A binder for this site on a PqqD family protein from Chloroflexota faces a mixed chemical problem. The exposed strands offer backbone groups that need hydrogen-bond partners, while nonpolar side chains lie right beside charged ones. Every structure here is a model, so read each effect on binding as a prediction, not a measurement.

Target sequence: MITPNPPQTYFCPPHIRWAYDAACILVVNEQTRQAHMLVAEEAAIWDWLMLGYSYAQLIQFIAASSDLPTVQAENHLRQQLQTWQESGLLQKVAHHG

Starting minibinder, the initial working design: MESELEVEAEERDGTIYANVTYRVDGQTVEADVVIDPNGRVTMDLSDADFSKEVFLEIVRAVREIMRLASRRGRSGRFFLPRRFRRRRR

Predicted complex (target, then binder):
């Protein structure tokens, strides 16, 4: 028995480097020389993702921290992950049969 | 270690465009920084092969730009000091 849509898994390619300073995270793509300074909720989501929290846990954290309904929190998370994927900061790995 | 930080910034339609130049021990790293009206920061770096300490100085420079813009309120333009200089021992 196989679920049709396994949870998406993201990982950080090895050419992505980040460092913390106070409540900010600087994320650098060493291939493109582009960098992103993450603050506030964006920084928290990055940190939670790198700590290994699940997609469902991230939704709950965002809903609680932003006082949003779960559906809106998921839409926010999905847009954020898509943005990072399009920027080359994350790659999808979950491709199971 | 002796370092020098230069910042030139301009605000246009709520977006801040800045060039940050950091020089240390004969090395120069430049960052072209864009801060959109929502405060999102992106940078184009002249080199991505620099130390964590250089990274952090660039981050601190960008935070200072954001602080100065916030202190000015809704002004579309800030003073462009000839440069910010920061000396380390």
């Amino acid at each position: 028995m196989i679920t049709p849509n396994p949870p998406q898994t993201y990982f950080c390619p090895p050419h992505i480097r980040w460092a913390y300073d106070a409540a900010c995270i600087l994320v650098v793509n060493e291939q493109t020389r582009q960098a992103h300074m993450l603050v506030a909720e964006e920084a928290a989501i990055w940190d939670w993702l790198m700590l290994g929290y699940s997609y469902a846990q991230l939704i709950q954290f965002i809903a609680a921290s932003s006082d949003l309904p779960t559906v809106q929190a998921e839409n926010h998370l999905r847009q954020q992950l898509q943005t990072w994927q399009e920027s080359g900061l994350l790659q999808k790995v979950a491709h199971h049969g | 270690m002796e370092s020098e930080l230069e910042v030139e910034a301009e605000e246009r339609d709520g977006t801040i465009y800045a060039n940050v130049t950091y020089r240390v021990d004969g090395q120069t790293v430049e960052a072209d920084v864009v801060i959109d009206p929502n405060g999102r920061v992106t940078m184009d770096l002249s080199d991505a092969d620099f130390s964590k300490e250089v990274f952090l100085e660039i981050v601190r420079a960008v935070r200072e730009i954001m602080r100065l813009a916030s202190r000015r309120g809704r002004s579309g333009r800030f003073f462009l000091p000839r440069r910010f200089r920061r000396r380390r021992r």

The binder's fourth strand pairs with the target's strand from Arg33 to Met37, and its first helix lies across target Leu26 toward Asp21. All substitutions are in the binder.

The first candidate carries V41Q, D44N and L56M. Strand residue Val41 rests against target Met37, Asp44 grazes target Thr32 and Arg33, and helix residue Leu56 meets target Asp21. Predicted affinity decreases, and no reliable complex emerges. A longer, polar glutamine may fit poorly beside methionine.

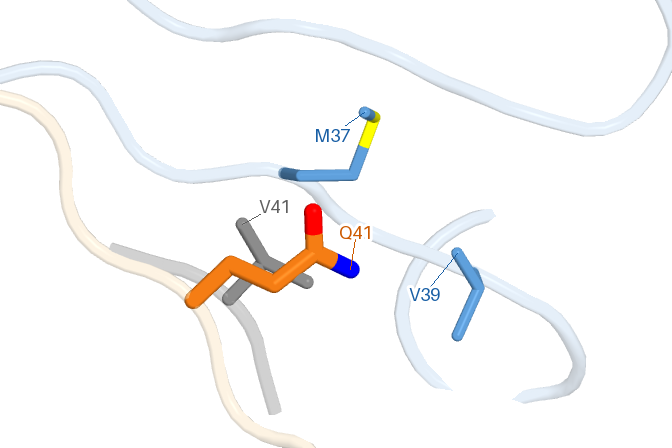
V41Q near target Met37 and Val39, with the old side chain gray, the new one orange and target residues blue. Dashes in these pictures mark polar contacts in a single prediction; the text counts only contacts that most of the models share.

M43A and L56R alter the strand methionine covering target Leu26 and Ala35, and the leucine beside target Asp21. The candidate scores below the working design, with its placement uncertain. Alanine probably leaves too little side chain to cover that nonpolar patch.

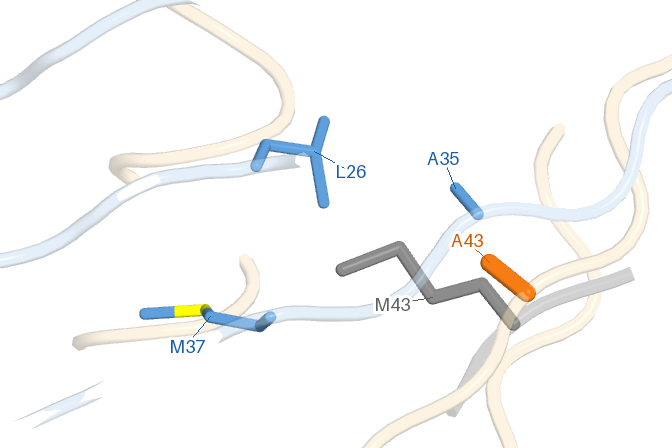
M43A with target Leu26, Ala35 and Met37.

Next come R40K, at a strand position without lasting contact, and V59I, where the helix meets target Asp21 and Leu26. Predicted affinity increases, and both are carried forward. Ile59 now also reaches target Met37, binder Ile58 gains target Leu26, and Lys40 skims target Glu42, though binder Arg63 leaves Met37. Isoleucine's extra carbon plausibly fills space, but its effect is not isolated.

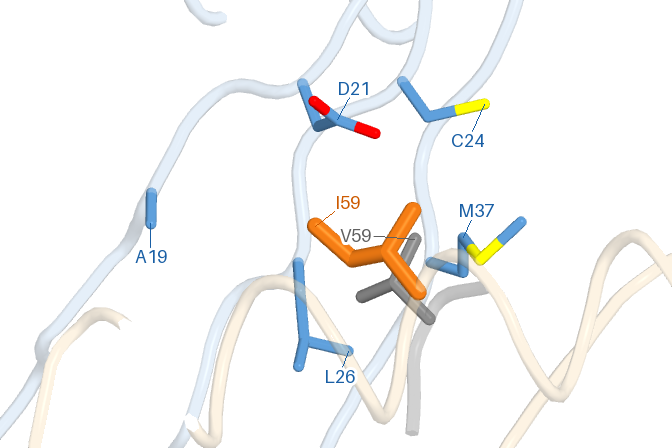
V59I among target Ala19, Asp21, Cys24, Leu26 and Met37.

L45Y replaces a strand leucine nestled among target Val28, Arg33 and Ala35, while R60K changes a helix salt bridge to target Asp21. The pair is expected to hurt greatly, and docking becomes uncertain. Lysine keeps the charge, so the bulky ring is the likelier problem.

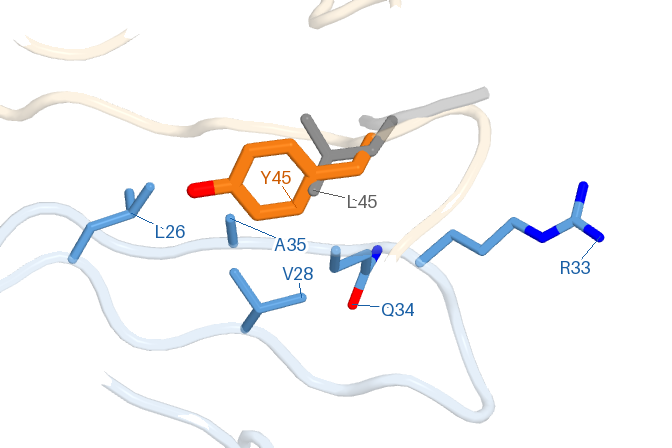
L45Y overlaid on the earlier pose, with target Val28, Arg33 and Ala35.

V41L, D44E and I58E change residues touching target Met37, Arg33 and Gln34 (lightly), and Leu26, respectively. Predicted affinity drops sharply, with no dependable binding mode. Placing a carboxylate against leucine would cost it water without supplying a partner.

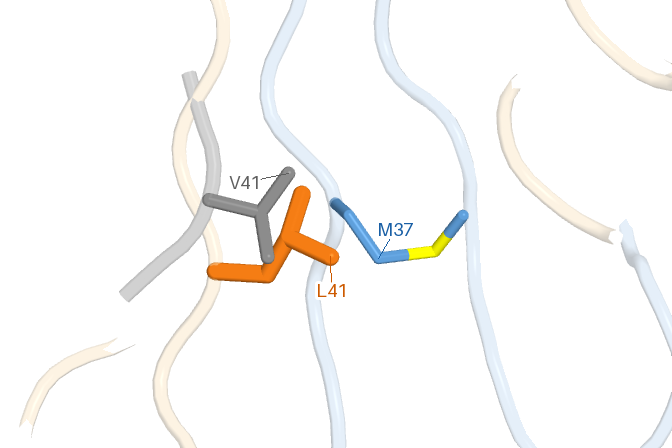
V41L beside target Met37.

L45Y returns at the site by target Val28, now with R63H, at a helix arginine that bridges to target Asp21 and touches Cys24. This is predicted to be strongly deleterious, leaving the complex unresolved. Crowding may recur, and mostly neutral histidine is a poor salt-bridge partner.

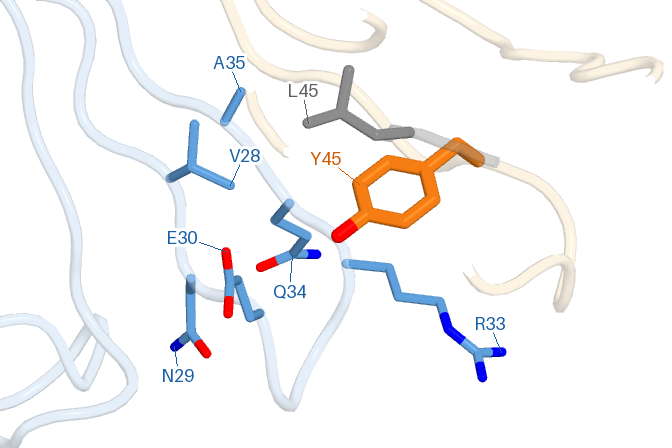
L45Y with target Val28, Glu30, Arg33 and Ala35.

M43S and D44R change the cover over target Leu26 and Ala35 and a glancing contact with target Arg33 and Gln34. The candidate scores far below the working design and finds no convincing position. Serine may expose the patch, while arginine could repel target Arg33.

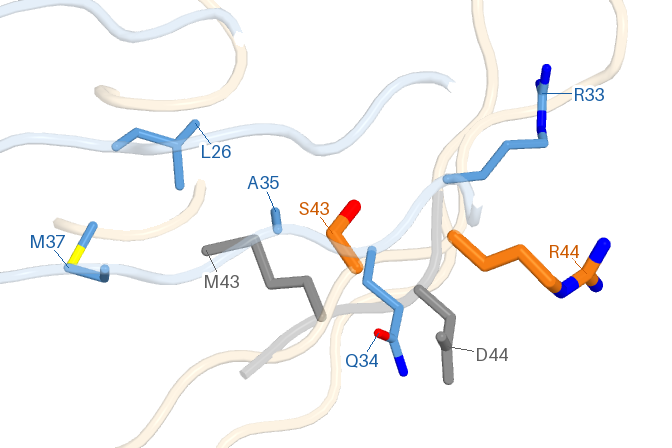
M43S and D44R with target Leu26, Arg33, Gln34 and Ala35.

L45E, A48Y and R63D alter the leucine by target Val28, a loop alanine against target Glu30 and Arg33, and the arginine paired with target Asp21. A large decrease in affinity is predicted, without a trustworthy structure. Charge burial, crowding and repulsion from Asp21 could each contribute.

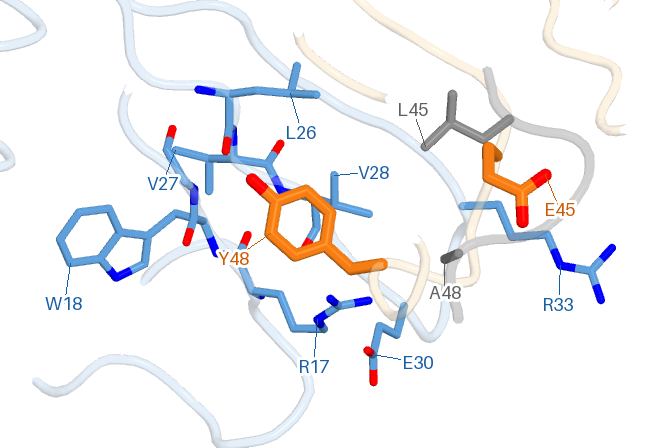
A48Y and L45E overlaid on the earlier pose, with target Arg17, Val28, Glu30 and Arg33.

F50T changes a loop residue whose backbone bonds to target Arg17, and L56M changes a neighbor of target Asp21. Together they are expected to hurt badly, and the binder's location is unclear. The contacts do not explain this, since threonine retains the same backbone groups.

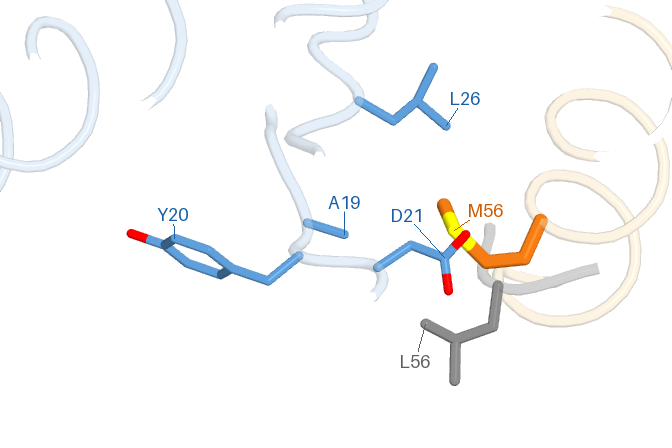
L56M near target Ala19, Tyr20, Asp21 and Leu26.

V41I, D44S and R63Y act beside target Met37, Arg33 and Asp21, respectively. Predicted affinity falls steeply, and the model settles on no clear arrangement. Tyrosine cannot reproduce the Arg63 salt bridge, one possible cause.

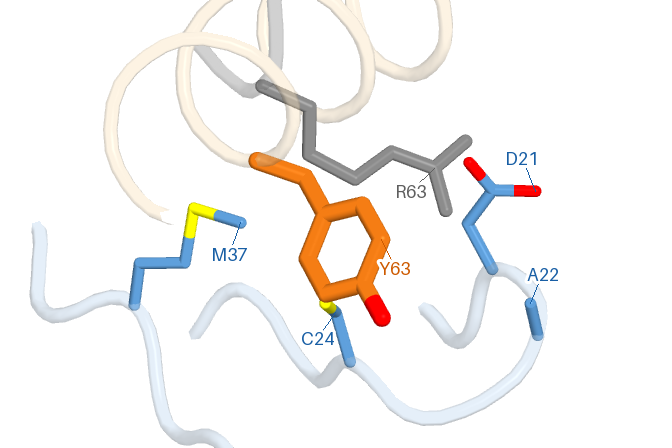
R63Y with target Asp21, Ala22, Cys24 and Met37.

L45I, F55R and I59V alter the leucine by target Val28, a helix phenylalanine spanning target Arg17, Trp18, Ala19, Leu26 and Val28, and the isoleucine reaching target Met37. The set is predicted to be highly deleterious, with no credible docking. Arginine likely suits neither the nonpolar surface nor the nearby positive charge.

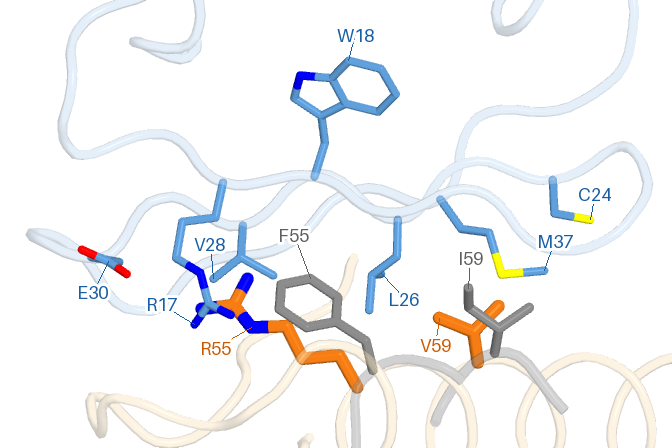
F55R and I59V overlaid on the earlier pose, with target Arg17, Leu26, Val28 and Met37.

L56Y and I58M replace helix residues against target Asp21 and Leu26, respectively. This candidate scores well below the working design and cannot be placed reliably. A rigid ring or a more flexible chain might unsettle the helix, but the contacts leave the cause open.

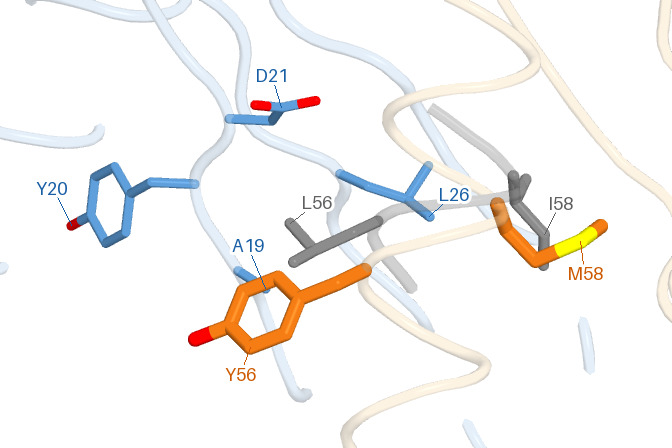
L56Y and I58M with target Tyr20, Asp21 and Leu26.

K40E and D44E change strand residues that only brush the target, at Glu42 and at Arg33 and Gln34. Predicted affinity decreases. Glu40 has no persistent contact, Glu44 stays peripheral, and a backbone bond to target Arg33 shifts from binder Ser46 to Leu45. Repulsion between binder Glu40 and target Glu42 may be responsible.

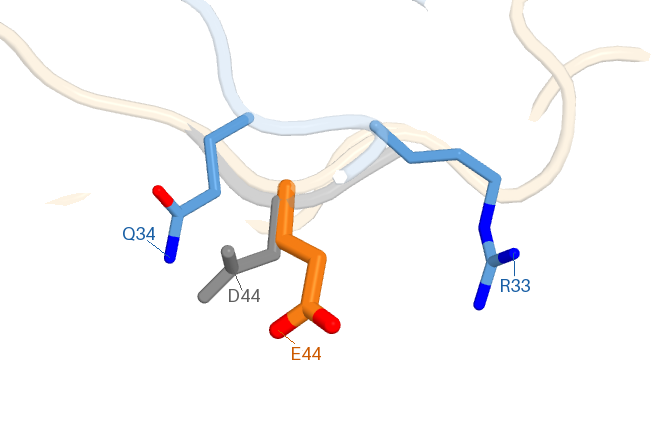
D44E beside target Arg33 and Gln34.

L45P, D49E and I58M affect the leucine whose backbone pairs with target Arg33, a loop aspartate grazing target Arg17, and the isoleucine on target Leu26. They are expected to hurt severely, and no well-defined complex results. Proline lacks an amide hydrogen and probably disrupts strand pairing.

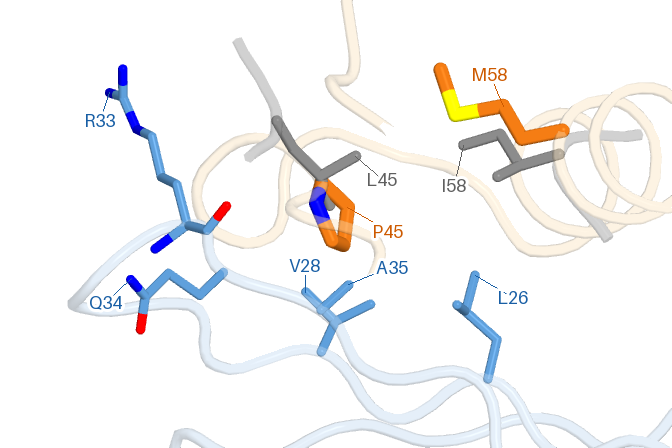
L45P and I58M overlaid on the earlier pose, with target Leu26, Val28, Arg33 and Ala35.

A48L and I59F enlarge the loop alanine by target Glu30 and Arg33 and the helix isoleucine between target Asp21, Leu26 and Met37. Predicted affinity decreases greatly, with the orientation in doubt. Either side chain may exceed the room available.

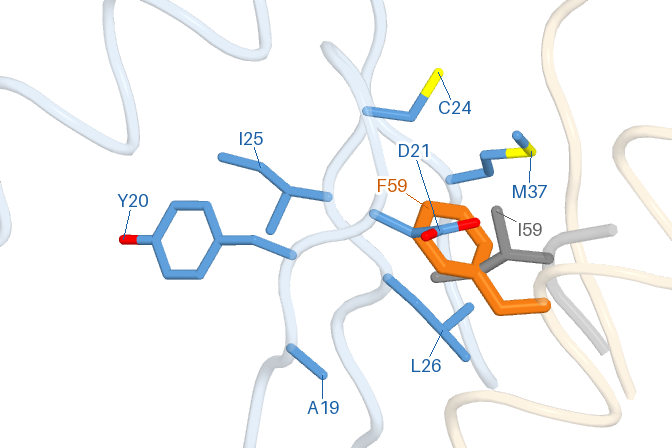
I59F among target Asp21, Cys24, Leu26 and Met37.

D44Q, F55Y and L56R change the light contact with target Arg33 and Gln34, the ring over target Leu26 and Val28, and the leucine beside target Asp21. The combination is predicted to be beneficial and becomes the working design. Gln44 hydrogen-bonds to the backbone of target Thr32 and Arg33, Tyr55 keeps the nonpolar cover while bonding to target Glu30, and Arg56 lies against Asp21. Binder Lys52 gains target Ala19, though binder Ala48 loses its backbone bond to target Arg17. The added polar contacts may account for the gain. Because L56R also accompanied M43A, suspicion for that earlier loss leans toward the alanine.

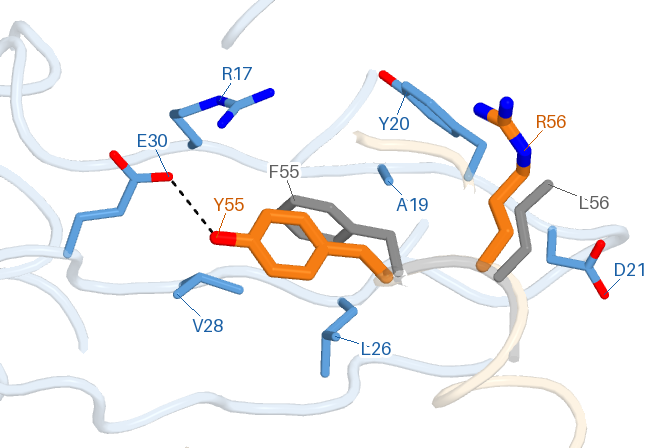
F55Y and L56R with target Asp21, Leu26, Val28 and Glu30.

V41S and M43V shrink the strand residues against target Met37 and against Leu26 and Ala35. The pair is predicted to be neutral and is not kept. Ser41 loses its backbone pairing and hardly reaches Met37, while Val43 holds Ala35 but releases Leu26. New contacts from binder Ile59 to target Ala19 and Tyr20 may compensate.

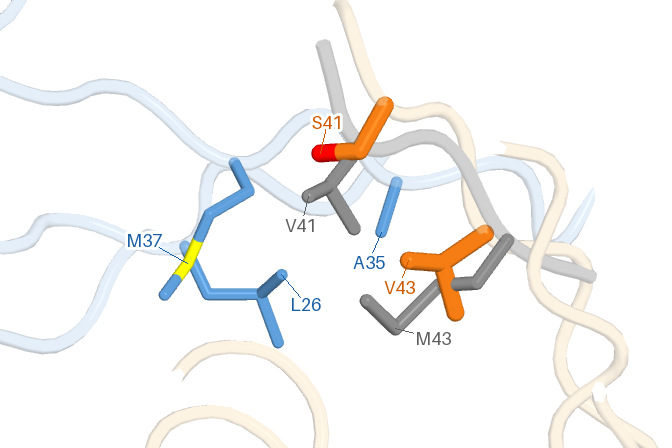
M43V and V41S with target Leu26, Ala35 and Met37.

Q44M, F50Y and R56M replace the glutamine bonded to the target backbone, a loop phenylalanine now without consistent contact, and the arginine against target Asp21. The candidate scores below the working design. Met44 leans on target Arg33 and Gln34, Tyr50 skims target Arg17, and Met56 only grazes target Tyr20 and Asp21. Losing the glutamine's hydrogen bonds and the charge near Asp21 plausibly matters.

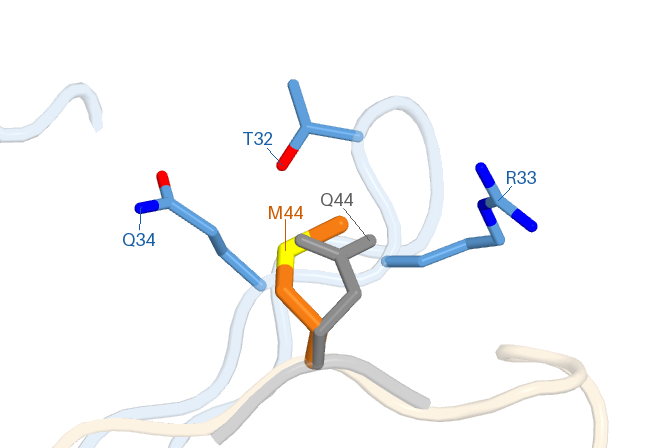
Q44M with target Thr32, Arg33 and Gln34.

Y22V changes a second-strand tyrosine with no sustained target contact, and A48V changes the loop alanine against target Glu30. Predicted affinity increases, and both are retained. Val48 touches target Glu30 and Arg33, while binder Tyr55 gains target Trp18 but loses its Glu30 hydrogen bond. Valine may fill the loop site modestly, though Val22, still without contact, could act through the binder's fold.

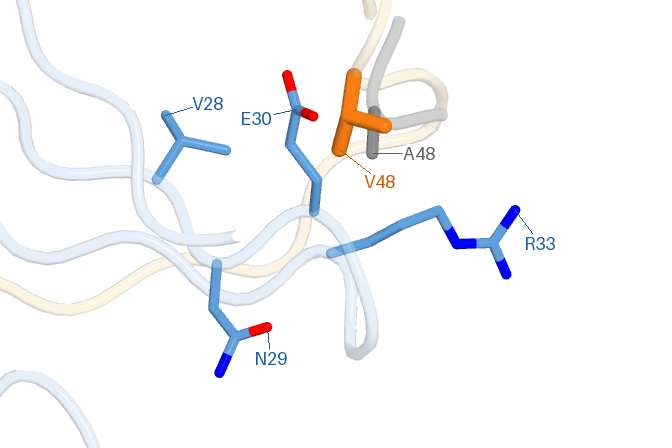
A48V with target Val28, Asn29, Glu30 and Arg33.

This is the best design overall, carrying Y22V, R40K, D44Q, A48V, F55Y, L56R and V59I. It scores far above the start and has a confidently modeled interface.

Final sequence: MESELEVEAEERDGTIYANVTVRVDGQTVEADVVIDPNGKVTMQLSDVDFSKEVYREIIRAVREIMRLASRRGRSGRFFLPRRFRRRRR

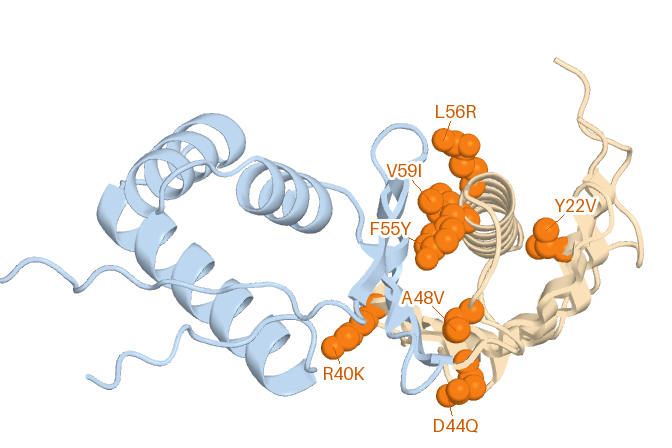
The final complex, target pale blue and binder pale orange, with side chains that differ from the start as orange spheres.

The predictions favor a binder strand that pairs through positions 41, 43 and 45 with target Met37, Ala35 and Arg33. Leucine suits 45, methionine suits 43 and valine suits 41, although serine at 41 with valine at 43 is tolerated. The favored design has glutamine at 44 to bond with the target backbone and a compact valine at 48. On the helix, it places tyrosine at 55 over target Leu26 and Val28, with Ile58, Ile59 and Val62 covering target Leu26 and Met37. Arginines at 56, 60 and 63 surround target Asp21, the latter two forming salt bridges.

Since substitutions came in groups, the warnings are inferences. The predictions disfavor charge at 45, 55 or 58, proline in the paired strand, alanine or serine at 43, large rings at 45, 48 or 59, and loss of the positive charge at 63.